# Nanobody design against a DUF1801 domain-containing protein from Chitinophagaceae

Target sequence: MAKLTQEDLLNIFNELKKIISPYRKGNMHPRIDIQGKYDLWAEKEVEVEGRKMDAVYFCGLIIQSSYVGFYFMPVYARPEMKAELAPELVKCLKGKSCFHMKTADKEMMKHVKDAMKKGYDMYKKMGWY

Starting nanobody, numbered sequentially along the chain: QVQLQESGGGLVQAGGSLRLSCKASGISVRNFNMTWYRQAPGKERELVALILTAGVTGTVDSVKGRFTISRDNVQNTVYLEMNNLKPEDTAVYYCNAEDHPRGLNYWGQGTQVTVSS

Here is the predicted structure of the unmutated complex.
């Protein structure tokens, strides 16, 4: 298997961005939107675990040396969500909230799309958007 | 000990050029996501340009085509080439080195860029 090139990483990044950028709505806004790095923040004053916060991080993308990091806060905030996600996507999870994405294949992108809907619905229920 | 040292700032007339340097010690810039930020008086610090470990570069729209970020791994230095400078580019420019997976985040002290009309 050939090593991922810069072009491969950009393609994975762009395909992921196509899936997450439609969630830029309501209070959901990027703070960073640049080639190779993108994020979404719920720009609303909320209380999380007793702390007052001006915004809540939702997700992000960053190109790393050998993968695209897909940071997805819902899976950190509610670890039980892992059981609701496709096993193939869960295998990409390193640590608590970062999926190491090494492919933009159609099936994997469907799994990311499903995860995004679930995470957004969770944020909506929590009043974080 | 990790240090990031910015240099190359100064006073320049509008339309002029400057090249900022960020020399690192204690880390190798090739292993970090390197970002230039700037902060004008009374404003929040804003991202200007980045070069990622994979070599991908990006610039914000307001400086696209005028600013170029680059990295010299031998000299362990990151550059910001700034051309066609405008008064609105006046700010303190900061170098940032981040290794997000390891939780490492370092900042320089900044270098002043002043663009006069």
């Amino acid at each position: 298997m050939a090593k991922l090139t810069q072009e491969d990483l950009l393609n994975i990044f762009n395909e992921l961005k196509k899936i997450i950028s439609p969630y830029r709505k309501g209070n959901m806004h990027p703070r960073i939107d640049i080639q190779g790095k993108y994020d979404l923040w719920a720009e609303k004053e909320v209380e999380v675990e007793g702390r007052k916060m001006d915004a809540v991080y939702f997700c992000g993308l960053i190109i790393q040396s050998s993968y695209v990091g897909f940071y997805f806060m819902p899976v950190y905030a509610r670890p039980e969500m892992k059981a609701e996600l496709a096993p193939e996507l869960v295998k990409c999870l390193k640590g608590k909230s970062c999926f190491h994405m090494k492919t933009a294949d159609k099936e994997m992108m469907k799994h990311v799309k499903d995860a995004m809907k679930k995470g957004y619905d969770m944020y909506k229920k929590m009043g974080w958007y | 000990q990790v240090q990031l040292q910015e240099s190359g700032g100064g006073l320049v007339q509008a339309g002029g050029s400057l090249r900022l340097s960020c020399k690192a010690s204690g880390i190798s810039v090739r292993n970090f996501n390197m970002t230039w930020y700037r902060q004008a008086p009374g404003k929040e610090r804003e991202l200007v340009a980045l070069i990622l470990t994979a070599g991908v570069t990006g610039t914000v729209d307001s400086v696209k085509g005028r600013f170029t970020i680059s990295r010299d791994n031998v000299q362990n230095t990151v550059y910001l080439e700034m051309n066609n400078l405008k008064p609105e580019d006046t700010a303190v420019y900061y170098c940032n080195a981040e290794d997000h997976p390891r939780g490492l985040n370092y900042w320089g002290q900044g270098t002043q860029v002043t663009v006069s009309s």

All structures here, and all judgments of whether a substitution strengthens or weakens binding, are computed rather than measured.

## Glycine 58 to alanine

The first design changes the binder's glycine 58 to alanine, and predicted affinity falls. In the parent, the best design so far, this CDR2 glycine only grazes the target's Ile34 and Gln35. The variant cannot be placed reliably on the target, so its contacts are unknown. The backbones may approach too closely here to admit even a methyl group.

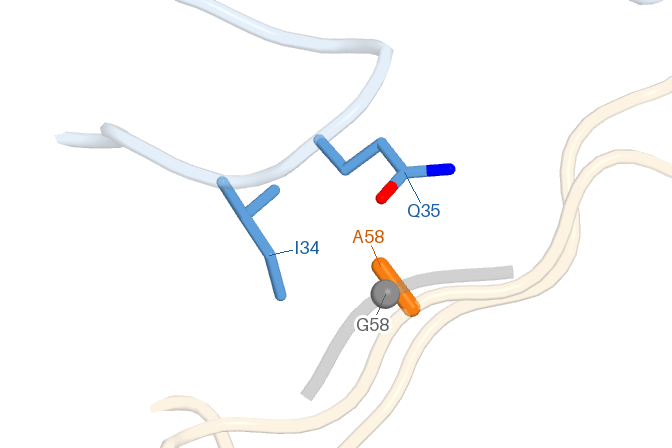
Glycine 58 to alanine beside Ile34 and Gln35, with the old side chain in gray, the new one in orange and target residues in blue. Throughout, dashed lines are the polar contacts of just the one model drawn; only those that persist from model to model count as bonds in the text.

## Glycine 58 to serine

Changing glycine 58 to serine lowers predicted affinity. Serine offers a hydroxyl that could hydrogen bond near the target's Gln35, but no dependable complex emerges. Since a small polar side chain fails as a small nonpolar one does, polarity is probably not the issue.

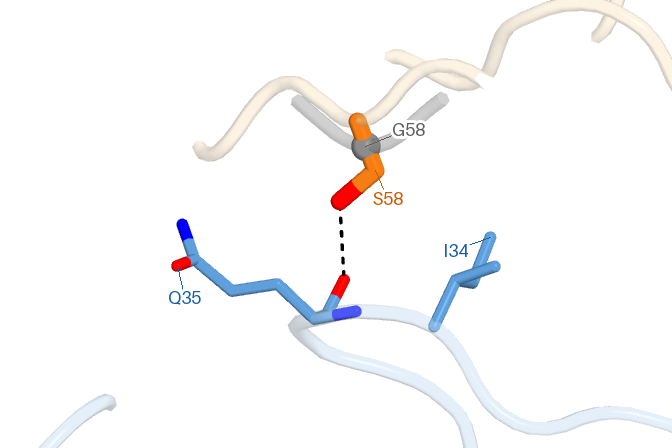
Glycine 58 to serine, with the target's Ile34 and Gln35.

## Asparagine 33 to tryptophan

With asparagine 33 changed to tryptophan in CDR1, predicted affinity drops. The parent's Asn33 makes only slight contact with the target's Ile62 and Gln64, which might seem to invite a larger residue. The variant's binding mode is uncertain, however, and the two fused rings may need more room than the site offers.

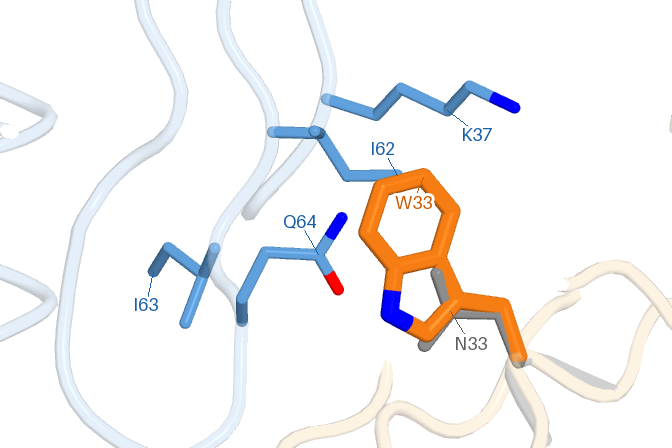
Asparagine 33 to tryptophan, laid onto the parent's pose beside the target's Lys37, Ile62, Ile63 and Gln64.

## Leucine 52 to serine and glycine 55 to tyrosine

This design pairs two CDR2 substitutions, leucine 52 to serine and glycine 55 to tyrosine. Predicted affinity falls. In the parent, Leu52 rests against the target's Gly36 and Ile63, while Gly55 brushes its Gln6. The variant has no reliable placement. Serine gives up hydrophobic surface and tyrosine adds bulk where there was no side chain, so either could be responsible.

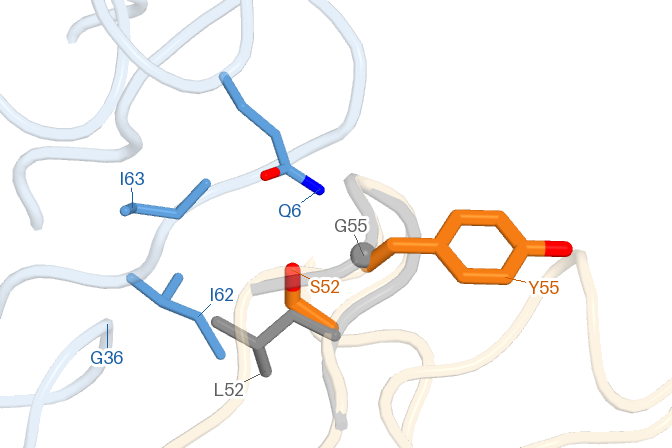
Leucine 52 to serine and glycine 55 to tyrosine, with the target's Gln6, Gly36, Ile62 and Ile63.

## Glycine 58 to methionine

Substituting glycine 58 to methionine reduces predicted affinity. A long, flexible side chain could in principle reach across the target's Ile34, but the modelled complex is unreliable. Three different replacements now point to the same inference: this position needs either the small size of glycine or its backbone freedom.

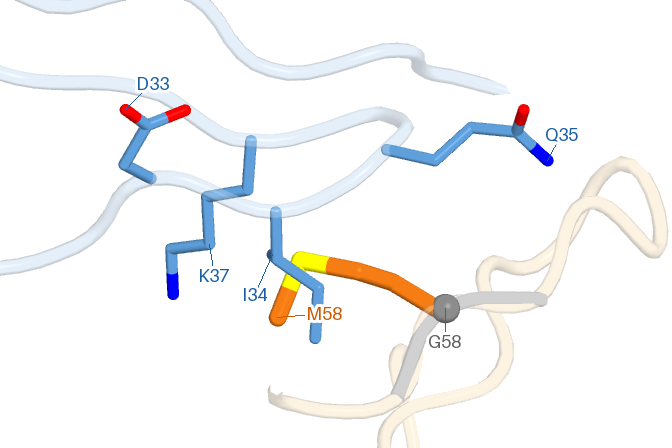
Glycine 58 to methionine, laid onto the parent's pose near the target's Asp33, Ile34, Gln35 and Lys37.

## Threonine 57 to alanine

When CDR2 takes the substitution threonine 57 to alanine, predicted affinity falls. The parent's Thr57 forms a backbone hydrogen bond to the target's Gln35. Alanine has the same backbone atoms, yet the variant finds no convincing position on the target. The effect may be indirect: threonine branches at its beta carbon, which favors an extended backbone and could keep that bond aligned.

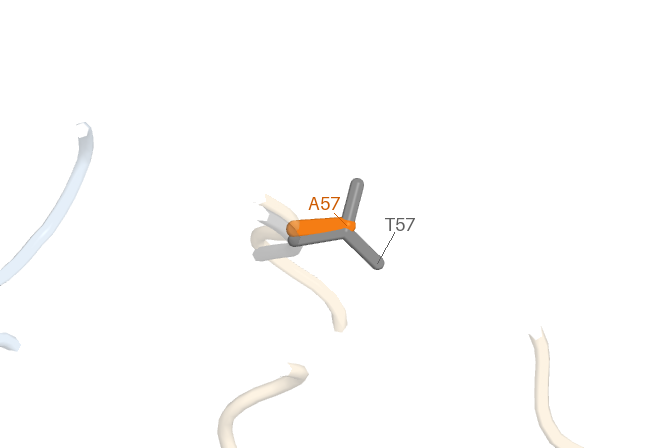
Threonine 57 to alanine, with no target residue near enough to draw.

## Asparagine 33 to histidine

Changing asparagine 33 to histidine raises predicted affinity. Where Asn33 only skims the target's Ile62 and Gln64, His33 packs against both and hydrogen bonds to Gln64. Elsewhere, the binder's Thr53 loses its bond to the backbone of the target's Ser65 but keeps another to that residue.

Histidine plausibly suits this mixed surface because its ring offers both a flat face and polar nitrogens while being smaller than that of tryptophan. This design becomes the parent.

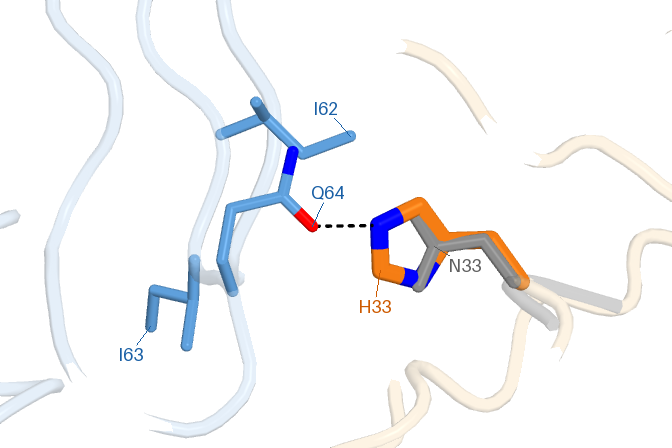
Asparagine 33 to histidine, with the target's Ile62, Ile63 and Gln64.

## Leucine 52 to phenylalanine

Predicted affinity declines with leucine 52 to phenylalanine. The side chain stays hydrophobic, but the parent's fit against the target's Gly36 and Ile63 gives way to an uncertain complex. Shape probably matters here, and a rigid, flat ring may not settle into the space that branched leucine fills.

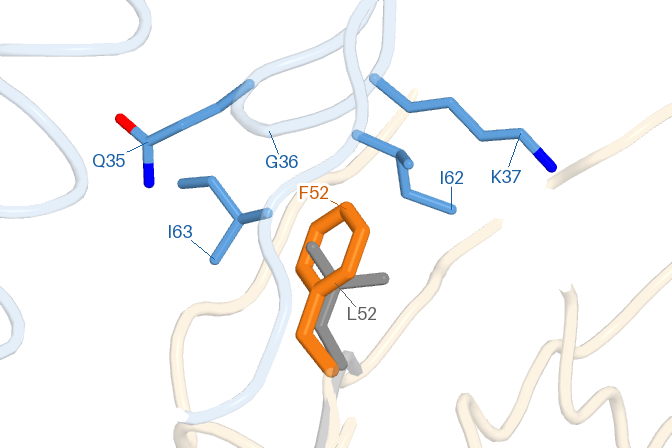
Leucine 52 to phenylalanine among the target's Gln35, Gly36, Lys37, Ile62 and Ile63.

## Threonine 59 to glycine

The substitution threonine 59 to glycine, in CDR2, makes predicted affinity fall sharply. Thr59 has only a marginal contact with the target's Ile34, too little to explain so large a loss, and the variant cannot be positioned with confidence. One possibility is that a second glycine next to Gly58 leaves this stretch of the binder too flexible.

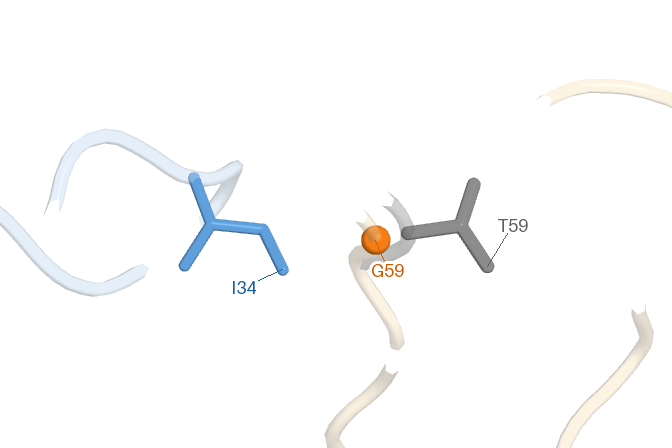
Threonine 59 to glycine, laid onto the parent's pose beside the target's Ile34.

## Threonine 57 to isoleucine and arginine 102 to leucine

This design combines threonine 57 to isoleucine in CDR2 with arginine 102 to leucine in CDR3. Predicted affinity rises greatly. Ile57 retains the backbone hydrogen bond to the target's Gln35. Leu102 lightly touches the target's Met73, whereas Arg102 has no stable contact.

Other binder residues change partners too. Framework Leu47 now packs against the target's Ile32, Leu52 reaches its Ile62, and the backbone of Asp99 bonds to its Gln64. The binder's Pro101 loses its packing against that glutamine.

Isoleucine preserves the beta branching that alanine lacks, and leucine may suit a nonpolar neighborhood better than charged arginine does. Neither substitution is tested alone, so the credit cannot be divided. Both pass into the new parent.

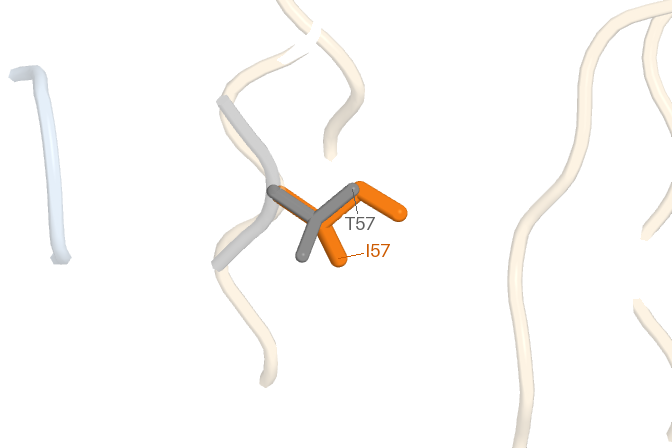
The threonine 57 to isoleucine substitution, with no target residue within drawing range.

## Aspartate 99 to histidine

With aspartate 99 to histidine in CDR3, predicted affinity falls steeply. The parent's backbone hydrogen bond from Asp99 to the target's Gln64 disappears, and His99 makes no lasting contact.

The binder's Leu52 and Pro101 both lose their packing against the target's Ile62, and its His100 loses a hydrogen bond to Gln64. New packing of His100 against Ile62 and Pro101 against Gln64 evidently does not compensate. This pattern suggests that residue 99 influences how the whole loop sits.

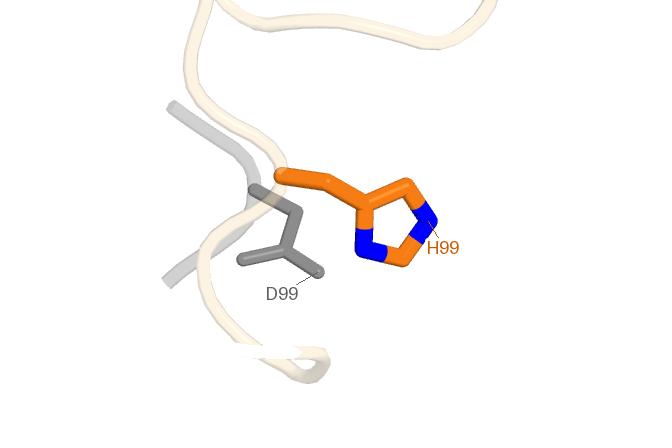
Aspartate 99 to histidine, with no target residue close enough to appear.

## Glutamate 98 to tyrosine

A large fall in predicted affinity follows the CDR3 substitution glutamate 98 to tyrosine. The parent's Glu98 forms a salt bridge with the target's Lys37, and the variant has no trustworthy binding mode. Tyrosine is neutral and bulkier, so it probably leaves the lysine without a charged partner and may crowd the site as well.

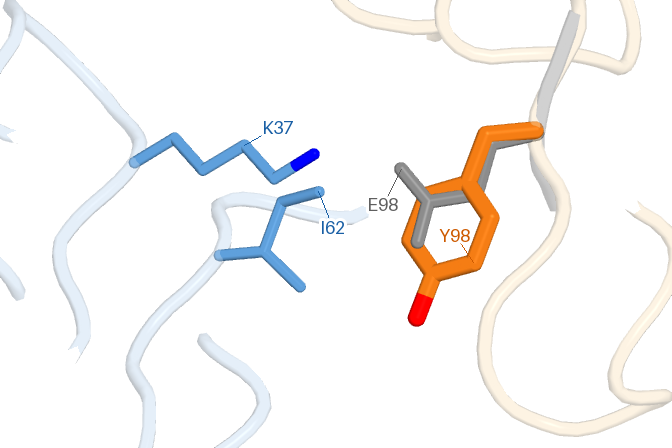
Glutamate 98 to tyrosine, laid onto the parent's pose near the target's Lys37 and Ile62.

## Threonine 53 to tyrosine and aspartate 99 to asparagine

Here threonine 53 to tyrosine in CDR2 accompanies aspartate 99 to asparagine in CDR3, and predicted affinity drops a long way. In the parent, Thr53 hydrogen bonds to the target's Ser65, and the backbone of Asp99 to its Gln64. The variant's placement is too uncertain to show whether either bond survives. Tyrosine holds its hydroxyl much farther out than threonine, which could spoil the first, but the asparagine may also contribute.

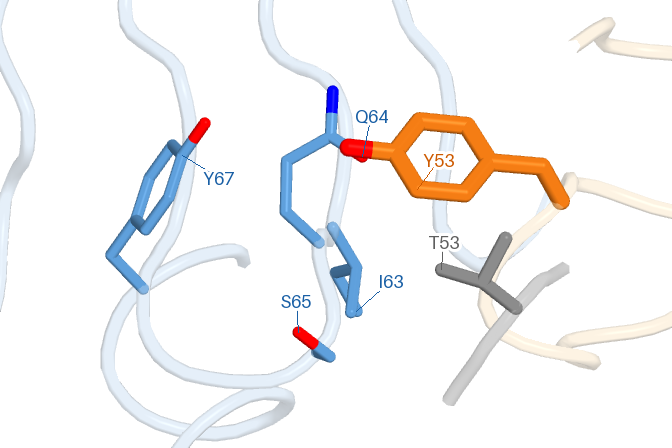
The threonine 53 to tyrosine substitution, with the target's Ile63, Gln64, Ser65 and Tyr67.

## Valine 56 to glutamate

Changing valine 56 to glutamate in CDR2 lowers predicted affinity greatly. The parent's Val56 nestles among the target's Gln6, Leu10, Gln35 and Ile63, where a helix, a loop and a strand meet. The variant yields no credible complex. A carboxylate here would probably shed water without finding a countercharge, and the longer side chain may fit poorly.

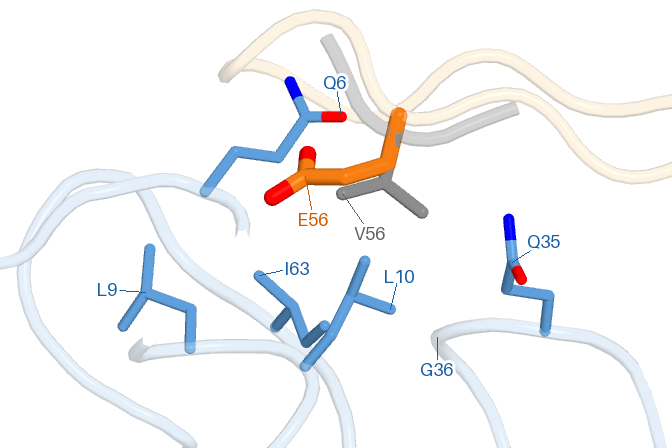
Valine 56 to glutamate, laid onto the parent's pose among the target's Gln6, Leu9, Leu10, Gln35, Gly36 and Ile63.

## Aspartate 99 to lysine

With aspartate 99 to lysine, predicted affinity rises. Lys99 keeps the backbone hydrogen bond to the target's Gln64 and gains no new partner, while the binder's His100 loses its bond to that glutamine. The contacts therefore do not explain the improvement. Flexible lysine may allow a loop shape that histidine disturbs, since both the backbone bond and the packing against the target's Ile62 survive. This design becomes the parent.

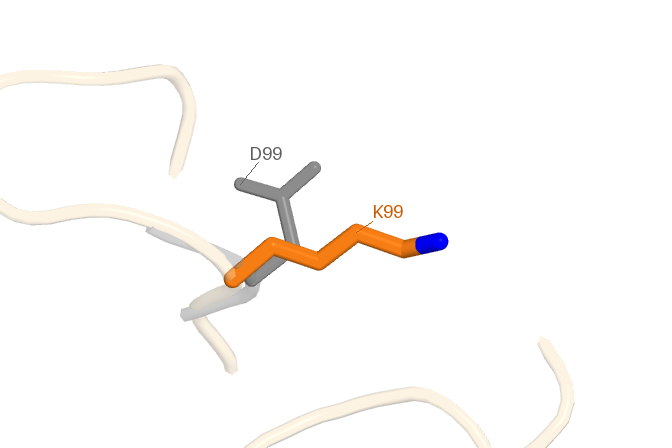
Aspartate 99 to lysine, with no target residue near enough to show.

## Valine 56 to histidine

The substitution valine 56 to histidine brings a steep fall in predicted affinity. Valine's snug contacts with the target's Gln6, Leu10, Gln35 and Ile63 give way to an unreliable model. Histidine and glutamate are both larger and more polar than valine, which suggests that this pocket prefers a compact hydrophobic group.

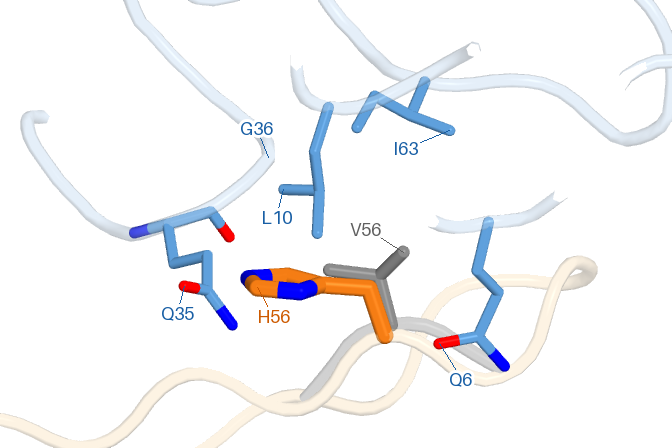
Valine 56 to histidine, laid onto the parent's pose beside the target's Gln6, Leu10, Gln35, Gly36 and Ile63.

## The resulting design

The best design carries asparagine 33 to histidine, threonine 57 to isoleucine, aspartate 99 to lysine and arginine 102 to leucine. Its predicted affinity is far above that of the starting nanobody, and its interface is modelled with confidence.

Final sequence: QVQLQESGGGLVQAGGSLRLSCKASGISVRNFHMTWYRQAPGKERELVALILTAGVIGTVDSVKGRFTISRDNVQNTVYLEMNNLKPEDTAVYYCNAEKHPLGLNYWGQGTQVTVSS

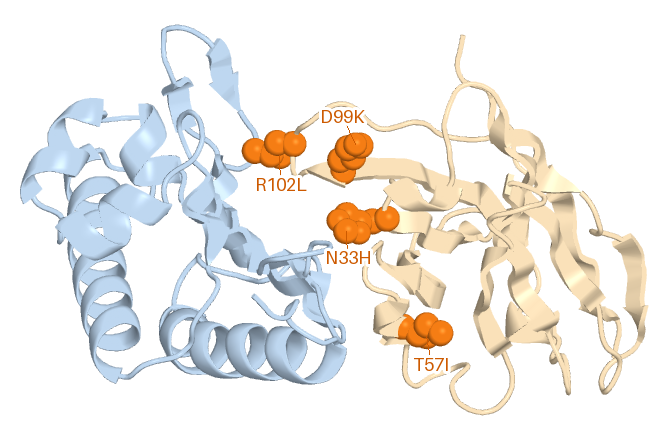
The whole final complex, with the target in pale blue, the binder in pale orange and the side chains that differ from the start as orange spheres.

## What this target wants from a binder

The predictions favor closely fitted aliphatic side chains in CDR2. The binder's Val56 fills the pocket by the target's Leu10 and Ile63, and its Leu52 covers Gly36, Ile62 and Ile63. The binder's Leu47 and Leu50, never varied, extend this surface over the target's Ile32, Ile34 and Lys37. In the final model, CDR3 adds Pro101 against the target's Ile62 and Tyr71, and Leu102 against its Trp41 and Tyr57.

Among polar contacts, the predictions favor an acidic residue at binder position 98 facing the target's Lys37, and histidine at position 33 beside its Gln64. The binder's Thr53 and His100 hydrogen bond to the target's Ser65 and Tyr71, respectively. Backbone bonds link binder positions 54, 57 and 99 to the target's Gln6, Gln35 and Gln64. Side chains still seem to matter at such positions, with a beta-branched residue favored at 57 and lysine at 99.

The predictions argue against any replacement tried for the binder's Gly58, against alanine at 57 or glycine at 59, and against larger polar residues at 56. They also disfavor tryptophan at 33, phenylalanine at 52, tyrosine at 98 and histidine at 99. A residue that makes little contact with this target is not necessarily free to change.